A leucine sits at the heart of this site on the Hpt domain-containing protein from Zobellella, where a hydrophobic stretch of helix meets acidic side chains. The binder is a 73-residue minibinder. All structures and binding effects here are model predictions, so experiments might show something different.

Target sequence: MTDWHNLQSRLPLLDRSRLAHLRQDLGVEVVKGLLTLFIEDIRQQRQEVAQAFADRDYVRLSHSCHSLKSVCGSYGVLRCQFLSEKLEAAGRREDSERVSAMTPVLLQGLEALLEEMANEVGGG

Starting binder: SREKAREIAKIFRKLLRAVVENRENLPEDEFKGILRLLHRRFKRYYPEFRENGYTELARELERMLEEIEELLQ

Modelled complex:
């Protein structure tokens, strides 16, 4: 159990070099719009995960984690991608012990991600 | 409101066009990742536009969603 926790803590939260390349390719204003949509999506999915966990609804939890895994993976958000993948699998197995251990860590990771991305949008 | 819905659709159109027009400059994983994000966000707004009677804007969103779906195949 501690193996997954130690591994996630060493994964990067945000890939800033990828953002720099996107700005070069698409322009600052377009990337700002895309980041705004990404922040909205992460915030919505974080709320969905929290609600599904509170309701003990493992199907909803797994669906939200699947969506997070996909978006995070596509943008190189490796820590949250890893956590979402593991939590999705735990939810599919109805592994309540793993779900209870992993969900708070994912929610914390998503909050930290949102803070870093808000700095990127605000910093311009 | 209809004015806010129009603004949202305009922003969505601008973002989708910029991504598609710059496809040659984007690695495949980044291109498809951005398209998946756009699809999810646009799809969230479609029922609101339908339910509030913004029929022309809803059709525009639907066309953009169909284009994204084609590009992801």
């Amino acid at each position: 159990m501690t193996d997954w926790h130690n591994l996630q803590s060493r994964l990067p939260l945000l890939d800033r070099s990828r953002l720099a390349h996107l700005r070069q390719d698409l322009g600052v204003e377009v990337v700002k719009g895309l980041l705004t949509l990404f922040i909205e999506d992460i915030r919505q999915q974080r709320q969905e995960v929290a609600q599904a966990f509170a309701d003990r609804d493992y199907v909803r939890l797994s669906h939200s984690c699947h969506s997070l895994k996909s978006v995070c993976g596509s943008y190189g958000v490796l820590r949250c991608q890893f956590l979402s993948e593991k939590l999705e699998a735990a939810g599919r197995r109805e592994d309540s012990e793993r779900v209870s251990a992993m969900t708070p860590v994912l929610l914390q990771g998503l909050e930290a991600l949102l803070e870093e991305m808000a700095n990127e949008v605000g910093g311009g | 409101s209809r004015e806010k819905a129009r603004e949202i659709a305009k922003i969505f159109r601008k973002l989708l066009r910029a991504v598609v027009e710059n496809r040659e400059n984007l690695p495949e994983d980044e291109f498809k990742g951005i398209l998946r994000l756009l699809h999810r966000r646009f799809k969230r707004y479609y029922p609101e536009f339908r339910e509030n009677g913004y029929t022309e804007l809803a059709r525009e969103l639907e066309r953009m969603l169909e284009e994204i779906e084609e590009l992801l195949q």

That leucine is target Leu37. Initially, the binder's first helix covers it with Phe12 and Leu15, while the second runs from target Arg18, past Tyr75, to the acidic pair Glu40 and Asp41. Each variant modifies the incumbent, the best design so far, and replacements always name binder positions.

## Variant 1: positions 26 and 40

The replacement p.Leu26Ala shortens a loop residue resting on target Leu26, while p.Arg40Leu removes a second-helix arginine paired with target Asp41. From what the model says, the pair likely diminishes binding greatly, and the starting design stays.

The binder shifts. Ala26 still meets target Leu26, but Leu40 only grazes target Ser74. Both the lost salt bridge and the smaller loop side chain may contribute.

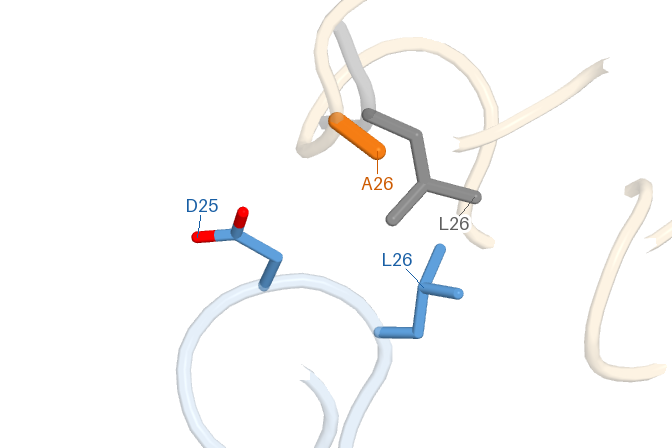
The p.Leu26Ala site near target Asp25 and Leu26, with the old binder laid onto the new pose (old side chain gray, new orange, target residues blue). The close-ups each come from a single predicted structure, whose polar contacts are dashed; only those that persist from model to model count as bonds in the text.

## Variant 2: positions 18 and 45

Here p.Ala18Met enlarges a first-helix residue facing target Val30, and p.Tyr45Leu replaces a second-helix ring skimming target Glu40. Judged against the incumbent, they confer diminished predicted binding and are dropped.

Met18 gains no partner beyond Val30, and Leu45 has no lasting contact. Perhaps methionine adds unneeded bulk, or leucine suits the acidic edge poorly.

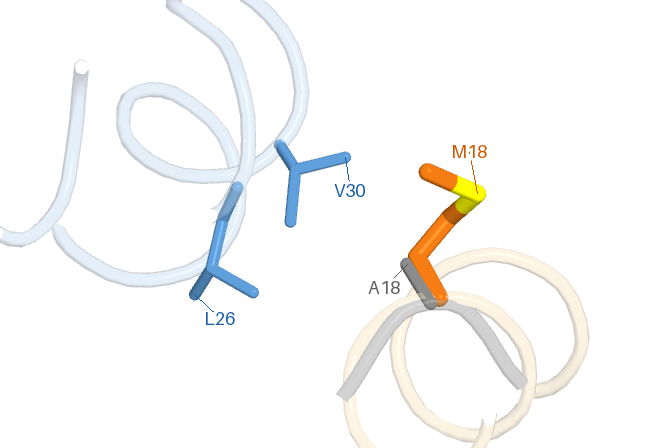
The p.Ala18Met replacement beside target Leu26 and Val30.

## Variant 3: positions 25 and 65

In the first helix, p.Asn25Lys alters a residue lying against target Asp25; p.Leu65Met sits in the third, off the interface. Carrying both, the binder is expected to attach more firmly, and it becomes the incumbent.

Lys25 still lies against Asp25, Met65 remains uninvolved, and binder Arg44 loosens from target Gln44. A positive charge beside a carboxylate plausibly helps, although no salt bridge appears and neither replacement is tested alone.

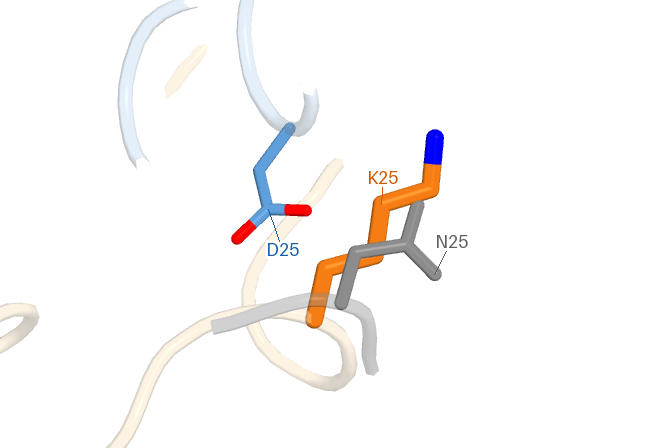
The p.Asn25Lys replacement beside target Asp25.

## Variant 4: positions 37 and 44

In the second helix, p.Leu37Trp enlarges a residue nestled among target Leu37, Phe38, Asp41 and Tyr75, while p.Arg44Asn shortens one brushing target Gln44. This variant's modelled binding falls far below the incumbent's, so it is discarded.

The model cannot place the binder reliably, leaving no contacts to interpret. One possibility is that tryptophan is too large for this enclosed position.

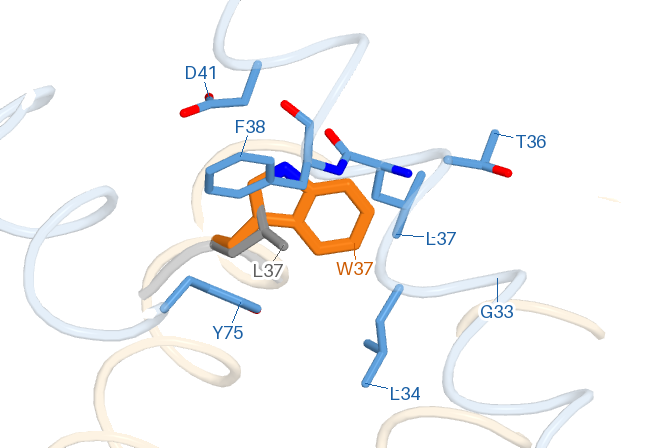
The p.Leu37Trp replacement, laid onto the earlier design's pose, near target Leu37, Phe38, Asp41 and Tyr75.

## Variant 5: positions 37 and 41

Now p.Leu37Gly removes that same enclosed side chain. One turn along, p.Arg41Val replaces an arginine that touches target Leu37, forms salt bridges with Glu40 and Asp41, and hydrogen-bonds to Gln44. In this mutant, predicted binding is enhanced, and both replacements carry forward.

Gly37 lightly touches target Asp41 and Val71, and Val41 rests on target Leu37. Binder Leu38, Arg40 and Arg44 settle against target Leu34, Ser67 and Gln44, respectively. Smaller side chains may let the helix seat better, outweighing the lost salt bridges.

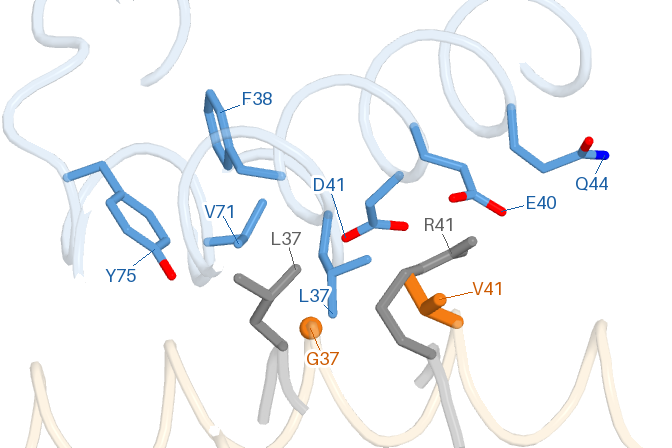
The p.Arg41Val and p.Leu37Gly replacements among target Leu37, Phe38, Glu40, Asp41, Gln44, Val71 and Tyr75.

## Variant 6: positions 25 and 29

With p.Lys25Ile, the residue beside target Asp25 loses its charge; p.Asp29Arg reverses a second-helix charge grazing target Ser74. The model suggests that binding likely drops sharply, so the incumbent stands.

Ile25 keeps the Asp25 contact, Arg29 finds no stable partner, and binder Leu26 regains target Leu26. Setting a hydrocarbon against a carboxylate may be costly, as may adding positive charge near target Arg18.

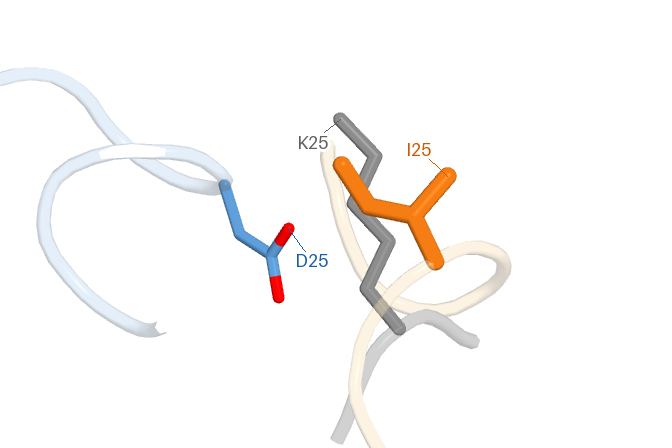
The p.Lys25Ile replacement beside target Asp25.

## Variant 7: positions 12, 29 and 40

This variant combines p.Phe12Tyr, over target Leu37; p.Asp29His, near target Ser74; and p.Arg40Pro, at the arginine engaging target Asp41 and Ser67. Against the incumbent, they confer greatly diminished computed binding and are rejected.

Tyr12 stays on Leu37, but His29 and Pro40 merely skim target Arg18 and Asp41, and binder Tyr45 leaves target Glu40. Proline is a reasonable suspect, since it removes a salt bridge and lacks the backbone NH that sustains a helix.

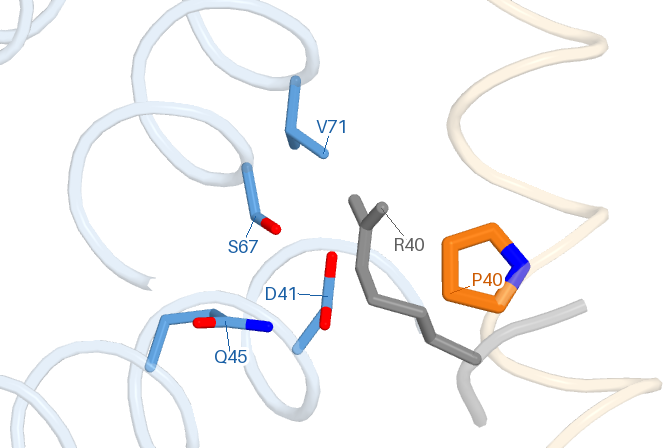
The p.Arg40Pro replacement near target Asp41, Gln45, Ser67 and Val71.

## Variant 8: positions 11, 26 and 30

Here p.Ile11Asn changes a first-helix residue outside the interface, and p.Leu26Phe a loop residue just reaching target Leu22. In the second helix, p.Glu30Asp shortens an acid that pairs with target Arg18 and has a backbone hydrogen bond with Ser74. Carrying all three, the binder is predicted to attach more firmly, making it the incumbent.

Phe26 covers target Leu22 and Leu26. Asp30 retains both polar links and now nestles against Ser74, while Asn11 stays uninvolved and binder Leu38 leaves target Leu34. Fuller hydrophobic coverage and a more compact acid could each help.

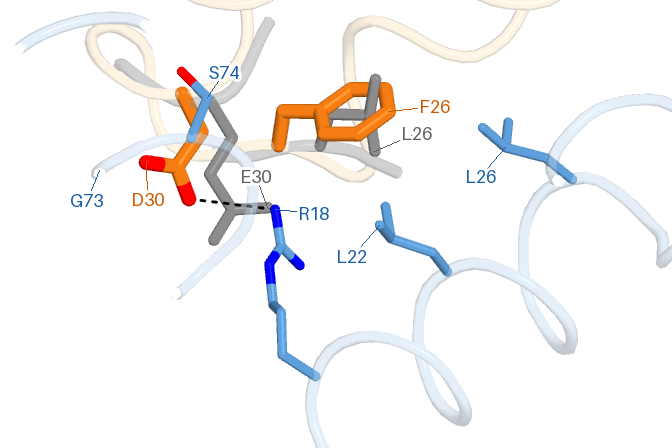
The p.Glu30Asp and p.Leu26Phe replacements with target Arg18, Leu22, Leu26, Gly73 and Ser74.

## Variant 9: positions 18 and 34

The replacement p.Ala18Phe puts a ring opposite target Val30. Alongside it, p.Ile34Met alters a second-helix residue that rests on target Tyr75 and shares a backbone hydrogen bond with Ser74. The variant heavily underperforms the incumbent in predicted binding and is set aside.

No dependable arrangement emerges, so contacts cannot explain the loss. Crowding at position 18 would fit variant 2, though Met34 could also be responsible.

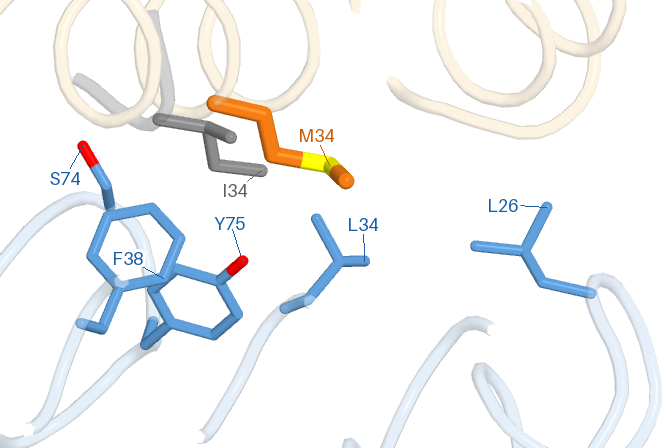
The p.Ile34Met replacement among target Leu26, Leu34, Phe38, Ser74 and Tyr75.

## Variant 10: positions 25 and 34

Next, p.Lys25Gly removes a lysine now hydrogen-bonded to the backbone of target Asp25, and p.Ile34Val trims the residue on target Tyr75. In this mutant, modelled binding is diminished; the incumbent remains.

Val34 preserves its contacts and binder Arg40 presses against target Asp41, but Gly25 scarcely reaches Asp25. The lost hydrogen bond and glycine's flexibility are plausible causes.

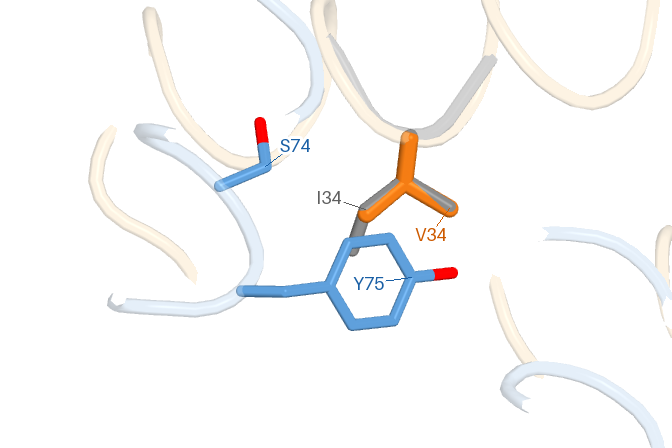
The p.Ile34Val replacement beside target Ser74 and Tyr75.

## Variant 11: positions 38 and 44

In the second helix, p.Leu38Trp enlarges a residue on target Leu37, while p.Arg44Gln replaces an arginine now bonded to target Glu40 and Gln44. According to the model, the pair likely diminishes binding, and neither is kept.

Trp38 spans target Leu34 and Leu37, and binder Gln44 touches target Gln44 without the former polar bonds. Binder Leu15 and Val19 lose target Leu34, and Ile34 loses its bond with target Ser74. The large ring may win its contact by displacing neighbours.

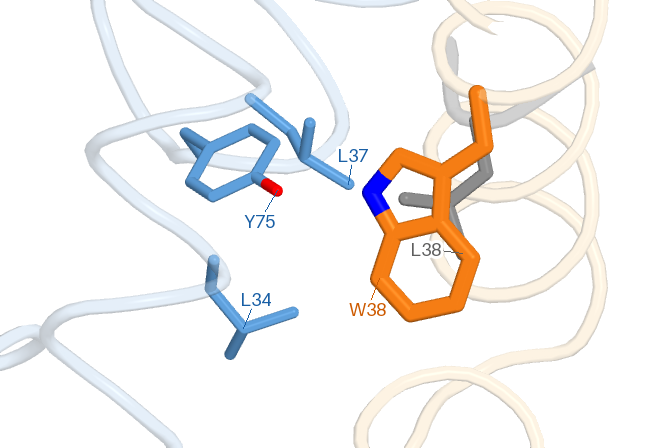
The p.Leu38Trp replacement near target Leu34, Leu37 and Tyr75.

## Variant 12: positions 36 and 42

The replacements p.Arg36Pro and p.Phe42Met affect second-helix residues in glancing contact with target Ser70 and Leu37, respectively. Judged against the incumbent, they confer weaker predicted binding and are dropped.

Neither new residue holds a contact. Backbone hydrogen bonds rearrange: binder Asp29 and Gly33 take over target Ser74 from Ile34, and binder Lys32 reaches target Ser70. This suggests that proline distorts the helix.

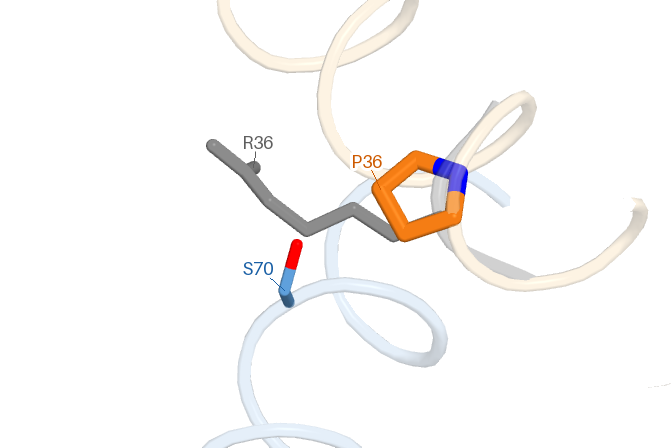
The p.Arg36Pro replacement beside target Ser70.

## Variant 13: positions 44 and 71

Here p.Arg44Val removes the arginine linking target Glu40 and Gln44, and p.Leu71Ala trims a third-helix residue outside the interface. Carrying these, the binder is expected to attach about as firmly, and the incumbent is retained.

Val44 only brushes Gln44 and Ala71 stays clear, while binder Leu38 regains target Leu34. The arginine's bonds seem dispensable, perhaps because water competes for them or the recovered packing compensates.

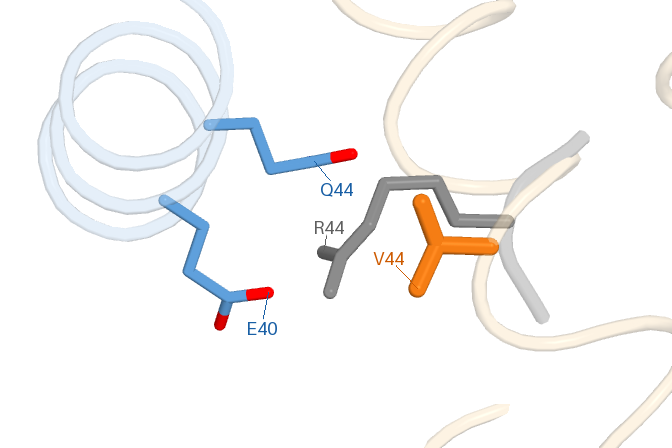
The p.Arg44Val replacement near target Glu40 and Gln44.

## Variant 14: positions 30 and 41

With p.Asp30Ser, the partner of target Arg18 and Ser74 becomes neutral; p.Val41Tyr enlarges the residue on target Leu37 and Asp41. The variant's computed binding trails the incumbent's by a wide margin, so it is discarded.

Ser30 offers Arg18 only a hydrogen bond. Tyr41 keeps valine's partners and bonds to the backbone of Leu37, but binder Tyr45 loses target Glu40. Lost charge pairing and added bulk may both matter.

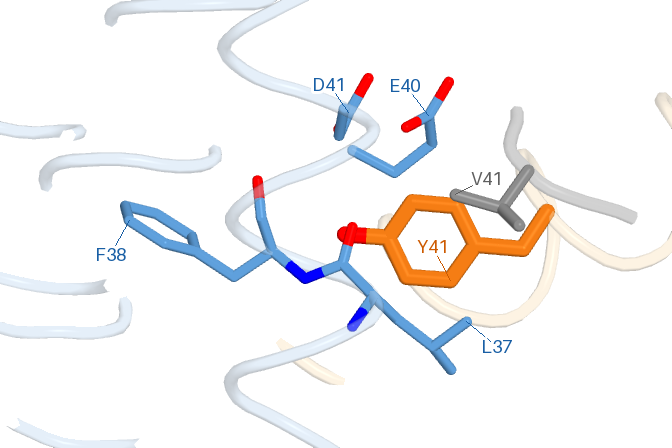
The p.Val41Tyr replacement among target Leu37, Phe38, Glu40 and Asp41.

## Variant 15: positions 25, 30 and 42

This variant joins p.Lys25Phe, beside target Asp25; p.Asp30Glu, at target Arg18 and Ser74; and p.Phe42Arg, at the fringe of target Leu37. In this mutant, predicted binding is greatly diminished; the incumbent stays.

Phe25 meets target Asp25 and Leu26 and gains a backbone bond with Arg18. Glu30 keeps only the salt bridge, and Arg42 has no steady partner. Binder Ile34 and Val41 gain contacts, but Phe12, Leu15 and Val19 lose hydrophobic ones. Since earlier incumbents tolerate Glu30, losing Lys25 or disturbing the binder's fold with Arg42 seems the likelier cause.

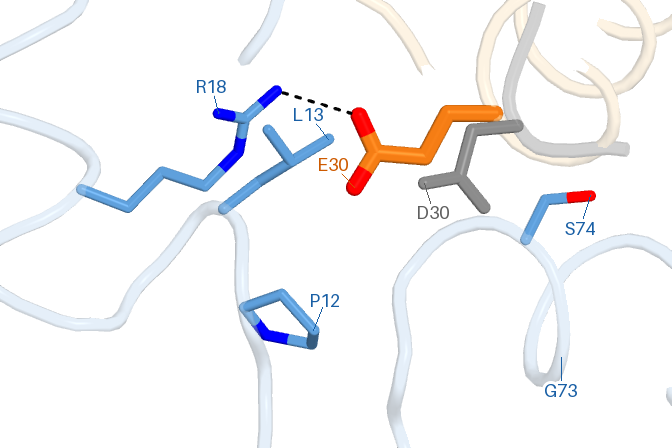
The p.Asp30Glu replacement near target Arg18, Gly73 and Ser74.

## Variant 16: positions 29 and 41

Now p.Asp29Tyr replaces the acid skimming target Ser74, and p.Val41Glu adds charge where valine meets target Leu37 and Asp41. From what the model says, binding likely diminishes, and neither carries forward.

Tyr29 contacts target Arg18, His21, Leu22 and Asp25, but binder Lys25 loses Asp25 and Phe26 loses Leu22. Glu41 lies beside target Glu40 and Asp41, and binder Glu28 approaches target Asp25. Repulsion between acids and the displaced contacts probably outweigh the gains.

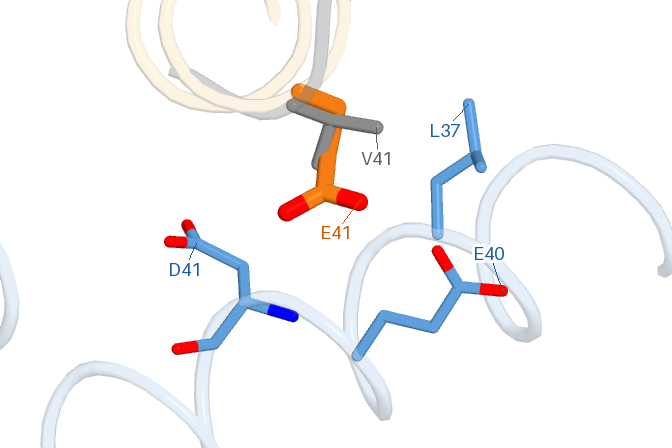
The p.Val41Glu replacement beside target Leu37, Glu40 and Asp41.

## Variant 17: positions 26, 30 and 40

Here p.Phe26Tyr adds a hydroxyl over target Leu22 and Leu26, while p.Asp30Gln and p.Arg40Gln neutralize the partners of target Arg18 and Asp41. Against the incumbent, they confer much weaker predicted binding and are rejected.

Tyr26 keeps both leucines. Gln30 hydrogen-bonds to the backbone of target Ser74, and Gln40 to target Asp41 and Ser67. Both salt bridges vanish, suggesting that neutral hydrogen bonds substitute poorly here.

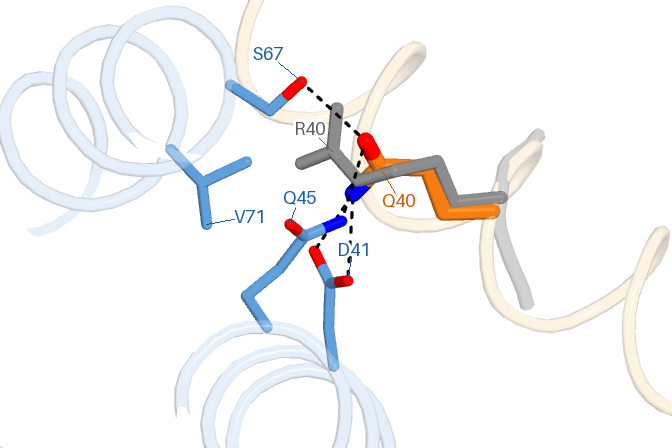
The p.Arg40Gln replacement near target Asp41, Gln45, Ser67 and Val71.

## What the predictions favor

The best design is variant 8, with far better predicted binding than the start. It carries p.Ile11Asn, p.Asn25Lys, p.Leu26Phe, p.Glu30Asp, p.Leu37Gly, p.Arg41Val and p.Leu65Met.

Final binder: SREKAREIAKNFRKLLRAVVENREKFPEDDFKGILRGLHRVFKRYYPEFRENGYTELARELERMMEEIEELLQ

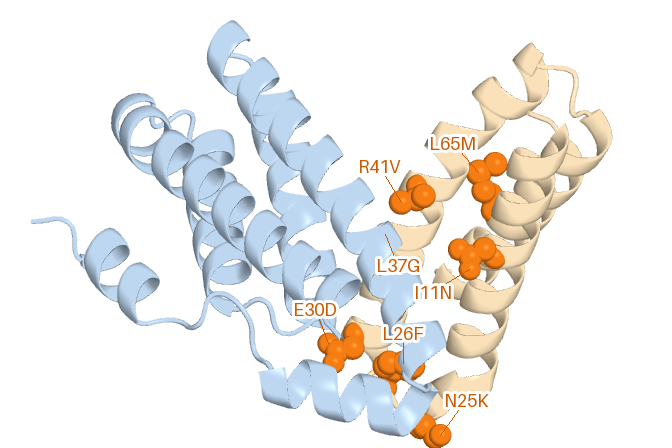
The whole final complex, with the target pale blue, the binder pale orange and side chains that differ from the start as orange spheres.

Because replacements come in groups, preferences at single positions remain inferences. The predictions favor hydrophobic cover from binder Phe12, Leu15, Ala18, Val19 and Leu38 over target Val30, Leu34 and Leu37, with binder Ile34 on target Tyr75 and aromatic Phe26 across target Leu22 and Leu26. Around this, they favor complementary charges: binder Lys25 by target Asp25, an acid at binder position 30 for target Arg18, and binder Arg40 for target Asp41. Binder Arg44 appears more negotiable.

Where the second helix crosses the central leucine, the predictions favor small residues, as in the binder's Gly37 and Val41 together. They disfavor designs with bulky replacements at binder positions 18, 37, 38 or 41, proline within the second helix, or an acid facing target Glu40 and Asp41.